# Reading a minibinder's interface with an Entomospira protein

The target was an organic solvent tolerance-like N-terminal domain-containing protein from Entomospira entomophilus.

Target sequence: MIQTWEIGSLIQEQSNLTLNNVIFNDIDSMSLEADYLQIFLEKKQWDGQNVHLKLKNNSEISIQSNFFTYNGLSKLALFTDQVLLINDSMHIRANSLEYNSLNDTMRLIDVGGSTS

Starting minibinder, 69 residues: MKKYEVNSPKGKKLSPKEEKLIDKIYDEAKEFTKGLDILFDAFEKLPKNFTKEDLKKLAEKYYKIQKKN

Predicted complex (target, then binder):
Amino acid sequence: MIQTWEIGSLIQEQSNLTLNNVIFNDIDSMSLEADYLQIFLEKKQWDGQNVHLKLKNNSEISIQSNFFTYNGLSKLALFTDQVLLINDSMHIRANSLEYNSLNDTMRLIDVGGSTS
Amino acid sequence: MKKYEVNSPKGKKLSPKEEKLIDKIYDEAKEFTKGLDILFDAFEKLPKNFTKEDLKKLAEKYYKIQKKN
């Protein structure tokens, strides 16, 4: 099993990390690409821009959005602004997708992409 | 019963293909957040003043690229 990290640039300021042109690849669970990530270690918060998350258990499924946040305390993942849920034959557009792993709830908001 | 909530303007129903895609995303959601937690834990274990090279070594080491866990 191989996990790989590709990072175009990294700036560290105390407990805050700013990364550009990132690919995090976990063979068994997901691949995360982002133009911009900011990681706040004290807050346990991730903020990302132009994010593309690929799900590895089904290699043809991905989630894309302009903005992404994850909080490691609340376990809330949030994709916002021009969200696309994609497989090899179709896509779904939404304004946001949120997932809370503490209670296994997911919410898709303003699904306007029922247009094919 | 649905395990997730879908808000759709105009009350439009999802096609079976669309529902299937959302179901698959829901089924895999815990794994991708688990992946995020693993990456976050790795960053927390880095020493202060780590370099880009330290981060590359960490990717090999903390995710057990070659060893058991």
């Amino acid at each position: 099993m191989i996990q790989t990290w590709e990072i175009g640039s990294l700036i560290q300021e105390q407990s805050n990390l700013t990364l550009n042109n990132v690919i995090f690849n976990d063979i068994d669970s997901m691949s995360l690409e982002a133009d911009y990530l900011q990681i706040f270690l004290e807050k346990k918060q991730w903020d990302g821009q132009n994010v593309h998350l690929k799900l590895k258990n089904n290699s043809e499924i991905s989630i894309q959005s302009n903005f992404f946040t994850y909080n490691g305390l609340s376990k809330l993942a949030l994709f916002t602004d021009q969200v696309l849920l994609i497989n090899d034959s179709m896509h779904i557009r939404a304004n946001s997708l949120e997932y809370n792993s503490l209670n296994d709830t997911m919410r898709l908001i303003d699904v306007g992409g029922s247009t094919s | 019963m649905k395990k997730y909530e879908v808000n759709s303007p105009k009350g439009k129903k999802l096609s079976p293909k669309e529902e299937k895609l959302i179901d698959k995303i829901y089924d895999e959601a815990k794994e991708f957040t688990k992946g995020l937690d693993i990456l976050f834990d790795a960053f927390e274990k880095l020493p202060k003043n780590f370099t880009k090279e330290d981060l590359k070594k960490l990717a090999e080491k903390y995710y057990k690229i070659q060893k058991k866990n």

The site spread across the target's β-strands. The binder's first strand paired with the backbone around target Met106 to Val111, while its first helix lay along hydrophobic and aromatic target residues, including Ile61, Leu85, Phe68 and Trp46.

Every structure and outcome here was computed by a model, not measured. Each mutant was built from the reference, the best design so far, and compared with it. All edits were to the binder.

## Mutant 1

Together, p.Leu14Ile and p.Asp37Lys were predicted to be highly detrimental to binding. Leu14 had only grazed target Val111, but Asp37 had hydrogen-bonded to target Tyr70 and formed a salt bridge with Lys75. Facing that lysine with another plausibly caused repulsion, though the mutant had no reliable pose to inspect.

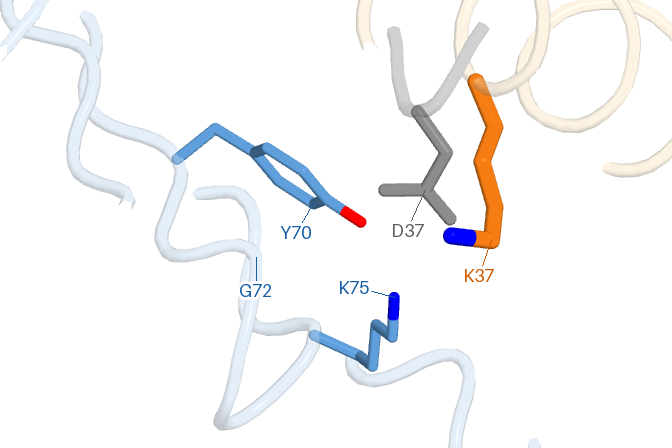
p.Asp37Lys laid onto the earlier pose near target Tyr70 and Lys75, with the old side chain gray, the new orange and target residues blue. Throughout, dashed lines are the polar contacts of just the one model drawn; a bond that most other predictions lack is treated as absent in the text.

## Mutant 2

With p.Leu36Phe and p.Phe43Tyr, predicted affinity went up. Phe36 kept leucine's contacts with target Phe68 and Tyr70 and added Met30 and Trp46, suggesting that a ring filled this aromatic patch better. Residue 43 left the patch around target Trp5 and Phe24 for Ser15, Leu41 and a hydrogen bond to Glu42. This became the reference.

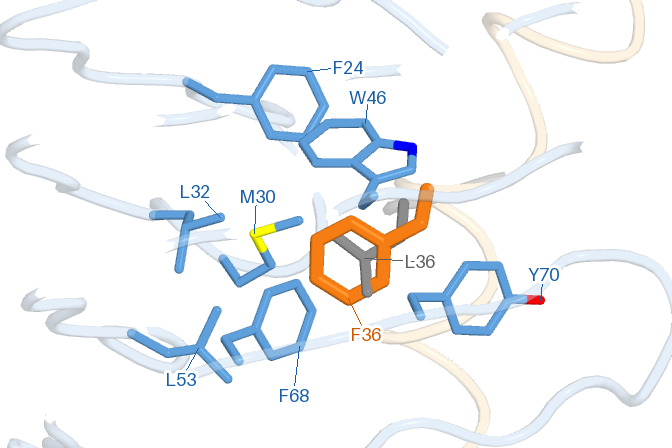
p.Leu36Phe among target Met30, Trp46, Phe68 and Tyr70.

## Mutant 3

The p.Phe50Tyr mutant was modelled as the stronger binder and became the reference. Phe50 had no consistent contact at this stage, and tyrosine merely brushed target Ser15. Its hydroxyl might suit that polar neighbour, but the contacts explained little.

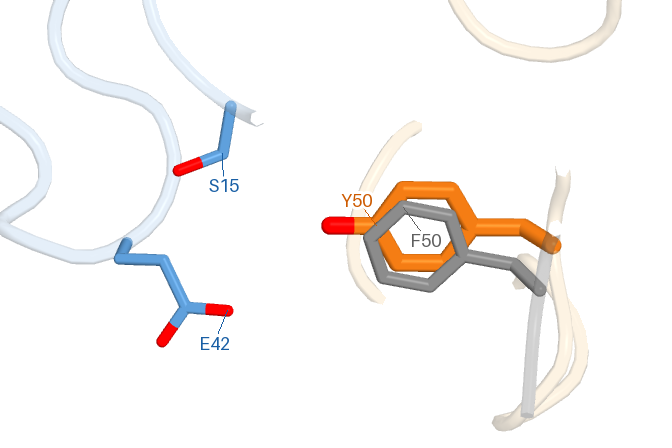
p.Phe50Tyr near target Ser15 and Glu42.

## Mutant 4

The edit p.Ser8Thr was predicted to be roughly neutral. Threonine, with its extra methyl, rested against target Val111, which serine had only skimmed. The reference stayed.

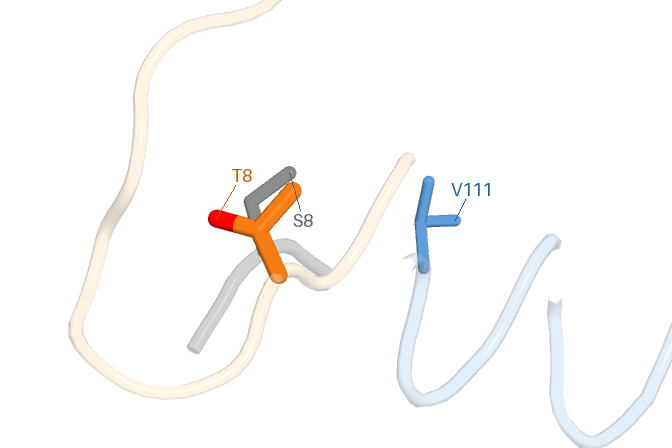
p.Ser8Thr beside target Val111.

## Mutant 5

Predicted affinity rose with p.Asn7Glu, p.Ser8Thr, p.Ile38Lys and p.Lys52Leu. Glu7 preserved the strand pairing and touched target Ile109, while Thr8 contributed little contact. Lys38 added salt bridges to target Asp26 and Asp28, and Leu52 exchanged target Gln12 for Gln3 and Leu10. Matching charges and hydrophobic packing could both have helped. All four edits entered the reference.

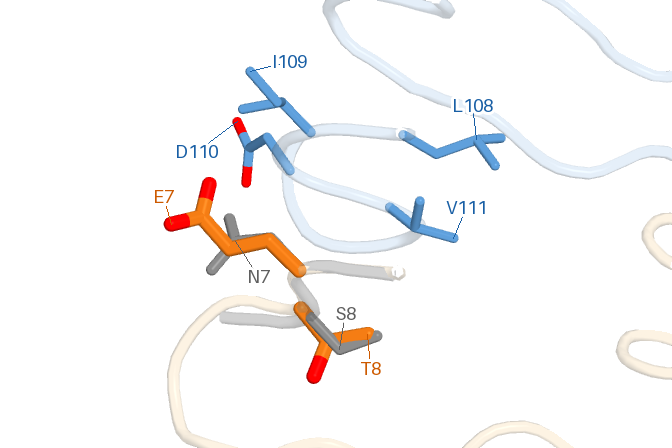
p.Asn7Glu and p.Ser8Thr along target Leu108 to Val111.

## Mutant 6

The p.Glu18Lys mutant was a far weaker predicted binder and was dropped. Lysine lay against target Met90 and Ile92 just as glutamate had. Binder Leu21 lost target Ile86, but the contacts did not show why reversing this charge cost so much.

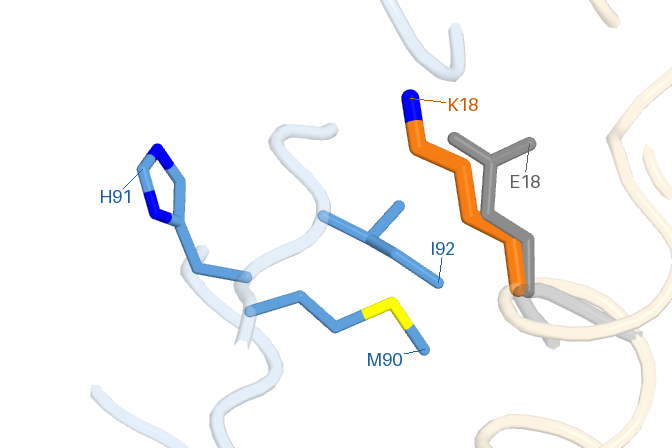
p.Glu18Lys beside target Met90 and Ile92.

## Mutant 7

Combining p.Lys17Asp, p.Lys30Ala, p.Glu44Ala and p.Lys68Arg was predicted to be about neutral. Asp17 moved onto target Met90, and Ala30 shed only glancing contacts. Ala44 lost a salt bridge to target Lys44, whereas Arg68 kept one to target Asp35 and added Glu33. Gains and losses may have cancelled, and the reference stayed.

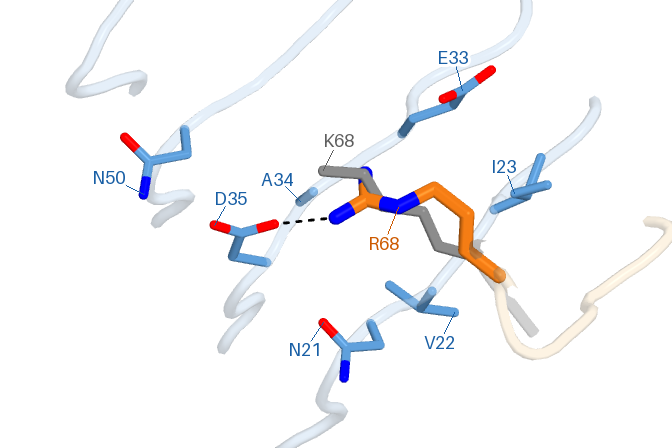
p.Lys68Arg near target Asn21, Glu33 and Asp35.

## Mutant 8

Predicted affinity fell sharply with p.Tyr50Leu and p.Ile65Met. In the reference, Tyr50 hydrogen-bonded to target Ser15 and the Gln14 backbone; leucine made only a backbone bond to Gln12. Met65 abandoned isoleucine's packing against target Trp5, Ile7 and Phe24. Either loss could have mattered, and neither edit was kept.

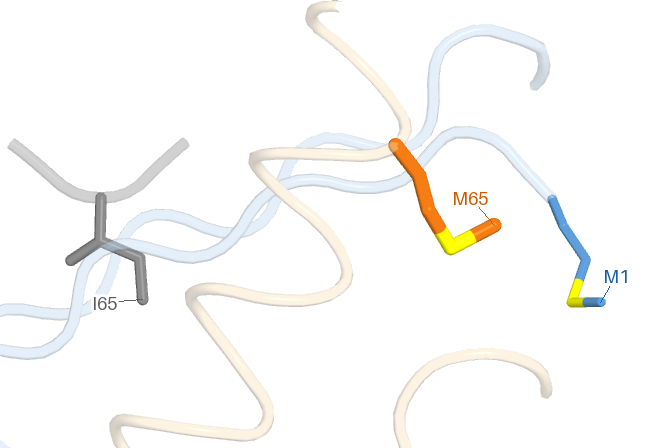
p.Ile65Met near target Met1, with the old binder laid onto the new pose.

## Mutant 9

The mutant carrying p.Lys17Arg and p.Tyr50Phe was modelled as much weaker and was discarded. Arg17 leaned more firmly on target Met90, but Phe50 lost tyrosine's hydrogen bonds and found no lasting contact. Alongside mutant 3, this suggested that the hydroxyl mattered.

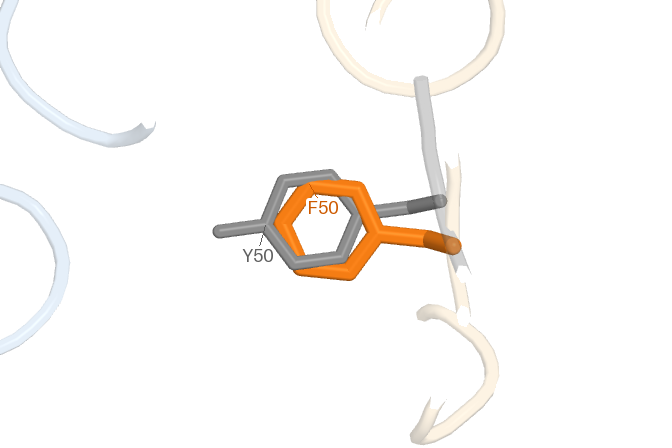
p.Tyr50Phe with the old binder laid onto the new pose and no target residue close enough to draw.

## Mutant 10

Applied together, p.Tyr26Leu, p.Lys30Phe, p.Lys38Pro and p.Leu52Lys were predicted to be very harmful. The pose shifted, and the previously peripheral residue 30 packed against target Phe79 and Leu97. However, Leu26 lost a hydrogen bond to target Asp104's backbone, Lys52 left target Leu10, and Pro38 gave up its salt bridges. Proline may also have disrupted the helix. The reference stayed.

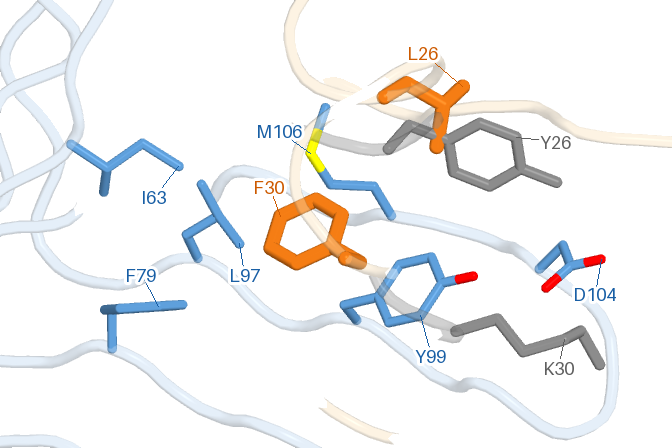
p.Lys30Phe and p.Tyr26Leu near target Phe79, Tyr99 and Met106, with the old binder laid onto the new pose.

## Mutant 11

Predicted affinity increased with p.Glu28His and p.Leu58Ala, making this the reference. His28 kept contact with target Asn57 but lost glutamate's hydrogen bonds, and residue 58 had no stable contact either way. Binder Lys48 and Tyr50 gained contacts with target Gln12, but the edited positions offered no clear explanation.

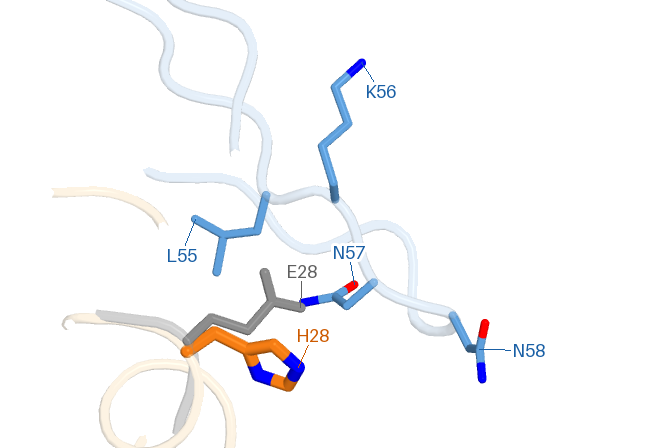
p.Glu28His near target Leu55, Asn57 and Asn58.

## Mutant 12

The mutant with p.Pro9Ser, p.Lys17Val, p.Tyr26Trp and p.Phe36Val was a much weaker predicted binder. In a shifted pose, Ser9 gained a backbone bond to target Val111, Val17 met target Met90, and Trp26 still hydrogen-bonded to target Asp104. Val36 lost target Met30, Leu32 and Phe68, perhaps being too short for that patch. None was kept.

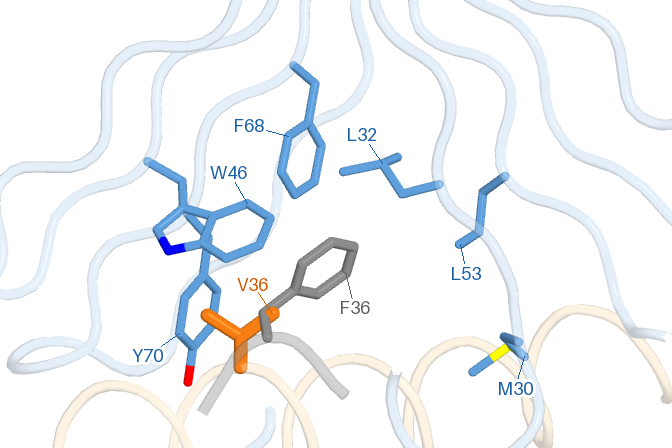
p.Phe36Val among target Met30, Trp46, Phe68 and Tyr70.

## Mutant 13

The pair p.Phe36Leu and p.Leu52Lys was predicted to damage binding badly. Leu36 no longer reached target Met30 or Leu32, again hinting that size mattered there. Lys52 gave up target Gln3, Thr4 and Trp5, despite gaining hydrogen bonds to the Ile7 and Gly8 backbone. The reference stayed.

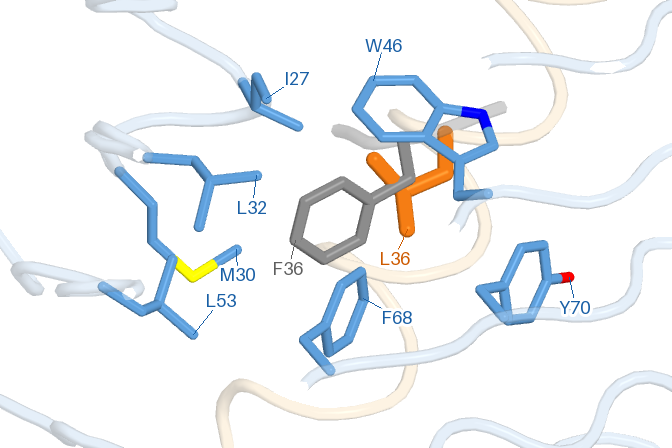
p.Phe36Leu near target Met30, Leu32 and Trp46.

## Mutant 14

Predicted affinity dropped steeply with p.Tyr26Met and p.Gln66Met. Lacking a hydroxyl, Met26 stayed against target Met106 but lost the hydrogen bond to Asp104. Residue 66 switched backbone partners from target Ile23 to Trp5 and Ile7, suggesting a rearranged strand pairing. Both edits were dropped.

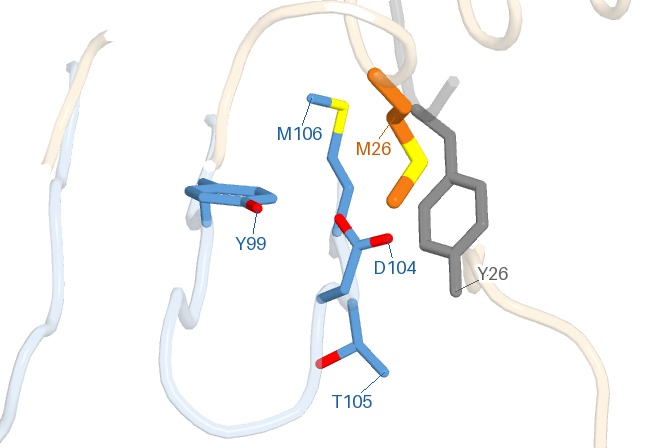
p.Tyr26Met beside target Asp104, Thr105 and Met106.

## Mutant 15

With p.Glu7Gln, p.Ile25Gln, p.Phe32Tyr and p.Lys38His, the mutant was modelled as far weaker. Gln7 and His38 lost salt bridges to target Arg107 and Asp26, respectively. Gln25 put a polar group among target Ile61, Ile63 and Leu85, and Tyr32 lost target Met30 and Phe79. Each was a plausible cost, and none was kept.

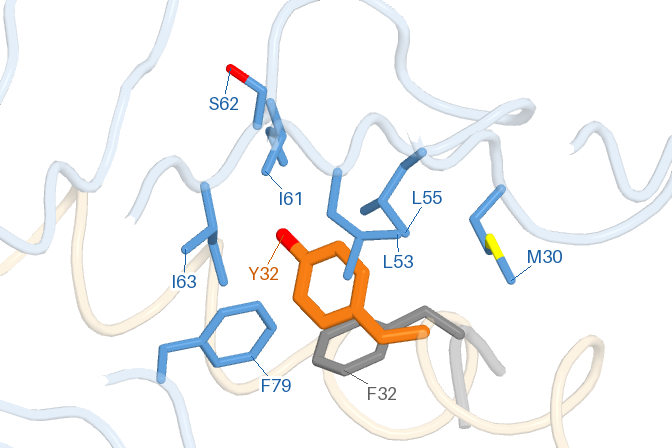
p.Phe32Tyr among target Met30, Leu53, Leu55 and Phe79.

## Mutant 16

Introducing p.Thr8Tyr and p.Leu14His was predicted to be strongly detrimental. Both old residues had just grazed target Val111, and neither replacement held a contact. Such small losses hardly explained the result, though the binder's loop may have been disturbed. The reference stayed.

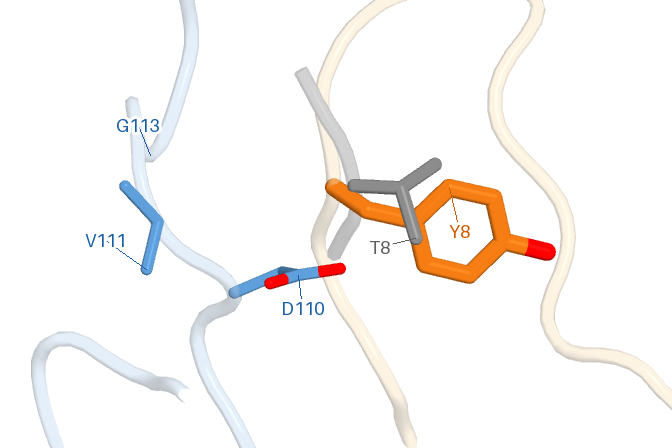
p.Thr8Tyr near target Asp110 and Val111.

## Mutant 17

Predicted affinity went far down with p.Pro9Thr and p.Phe32Leu, and both were discarded. Thr9 firmed up proline's faint contacts with target Asp110 and Val111. Leu32 kept target Leu53, Leu55 and Phe79 but lost Met30 and Ile63, possibly underfilling this pocket.

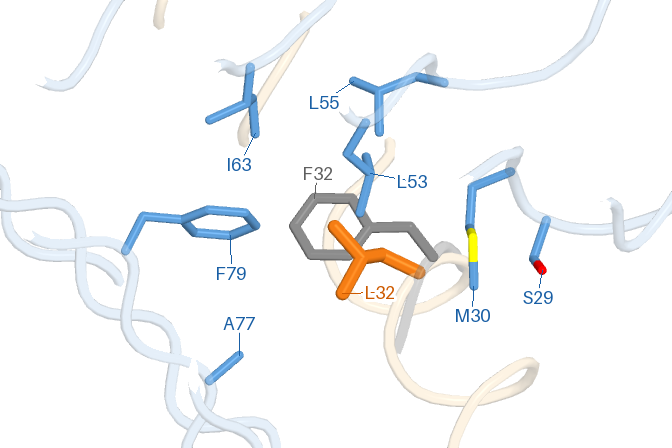
p.Phe32Leu among target Met30, Leu53, Ile63 and Phe79.

## Mutant 18

The p.Leu39Glu mutant was a far weaker predicted binder and was not kept. Leucine had nestled against target Ile39, Leu41 and Trp46, whereas glutamate touched Trp5 and Trp46. Placing a charge on this greasy surface without a partner probably caused the loss.

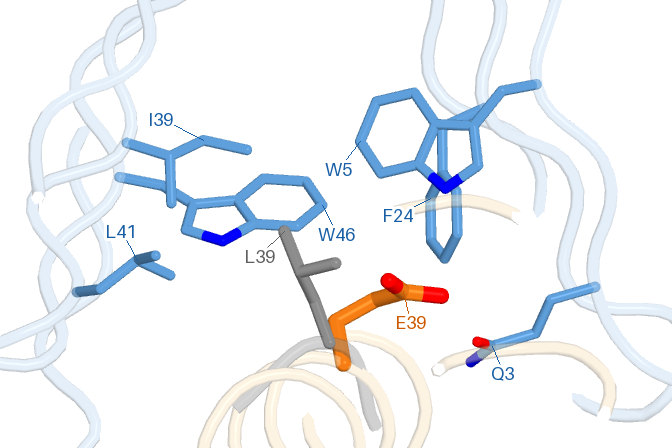
p.Leu39Glu near target Trp5, Ile39, Leu41 and Trp46.

## What this target wants

Mutant 11 was the best overall, with a confidently modelled interface and far better predicted binding than the start. It carried the edits from mutants 2, 3, 5 and 11.

Final sequence: MKKYEVETPKGKKLSPKEEKLIDKIYDHAKEFTKGFDKLFDAYEKLPKNYTLEDLKKAAEKYYKIQKKN

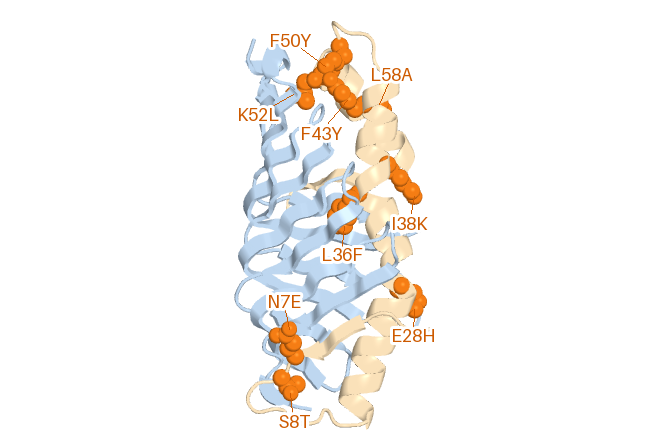
The final complex, with the target pale blue, the binder pale orange and side chains differing from the start as orange spheres.

The predictions favored a hydrophobic helix face between two paired strands. Binder residues 3 to 7 paired with target Met106 to Val111, and binder residues 64 to 68 with target Asn21 to Asn25. Between them, the helix carried aliphatic Leu21, Ile25 and Leu39, with Phe32 and Phe36 filling the patches around target Leu53 and Trp46. Binder Leu52 covered target Trp5 and Leu10.

Around that core, the models favored hydrogen-bonding tyrosines at binder positions 26, 43 and 50. They also favored complementary charges, with binder Glu7, Asp37 and Lys38 facing target Arg107, Lys75 and Asp26, respectively.

The clearest predicted liabilities, each tested alone, were glutamate at binder position 39 and lysine at 18. Smaller side chains at 32 or 36, a polar one at 25 and lysine at 37 also looked worth avoiding, though those warnings came from combined edits.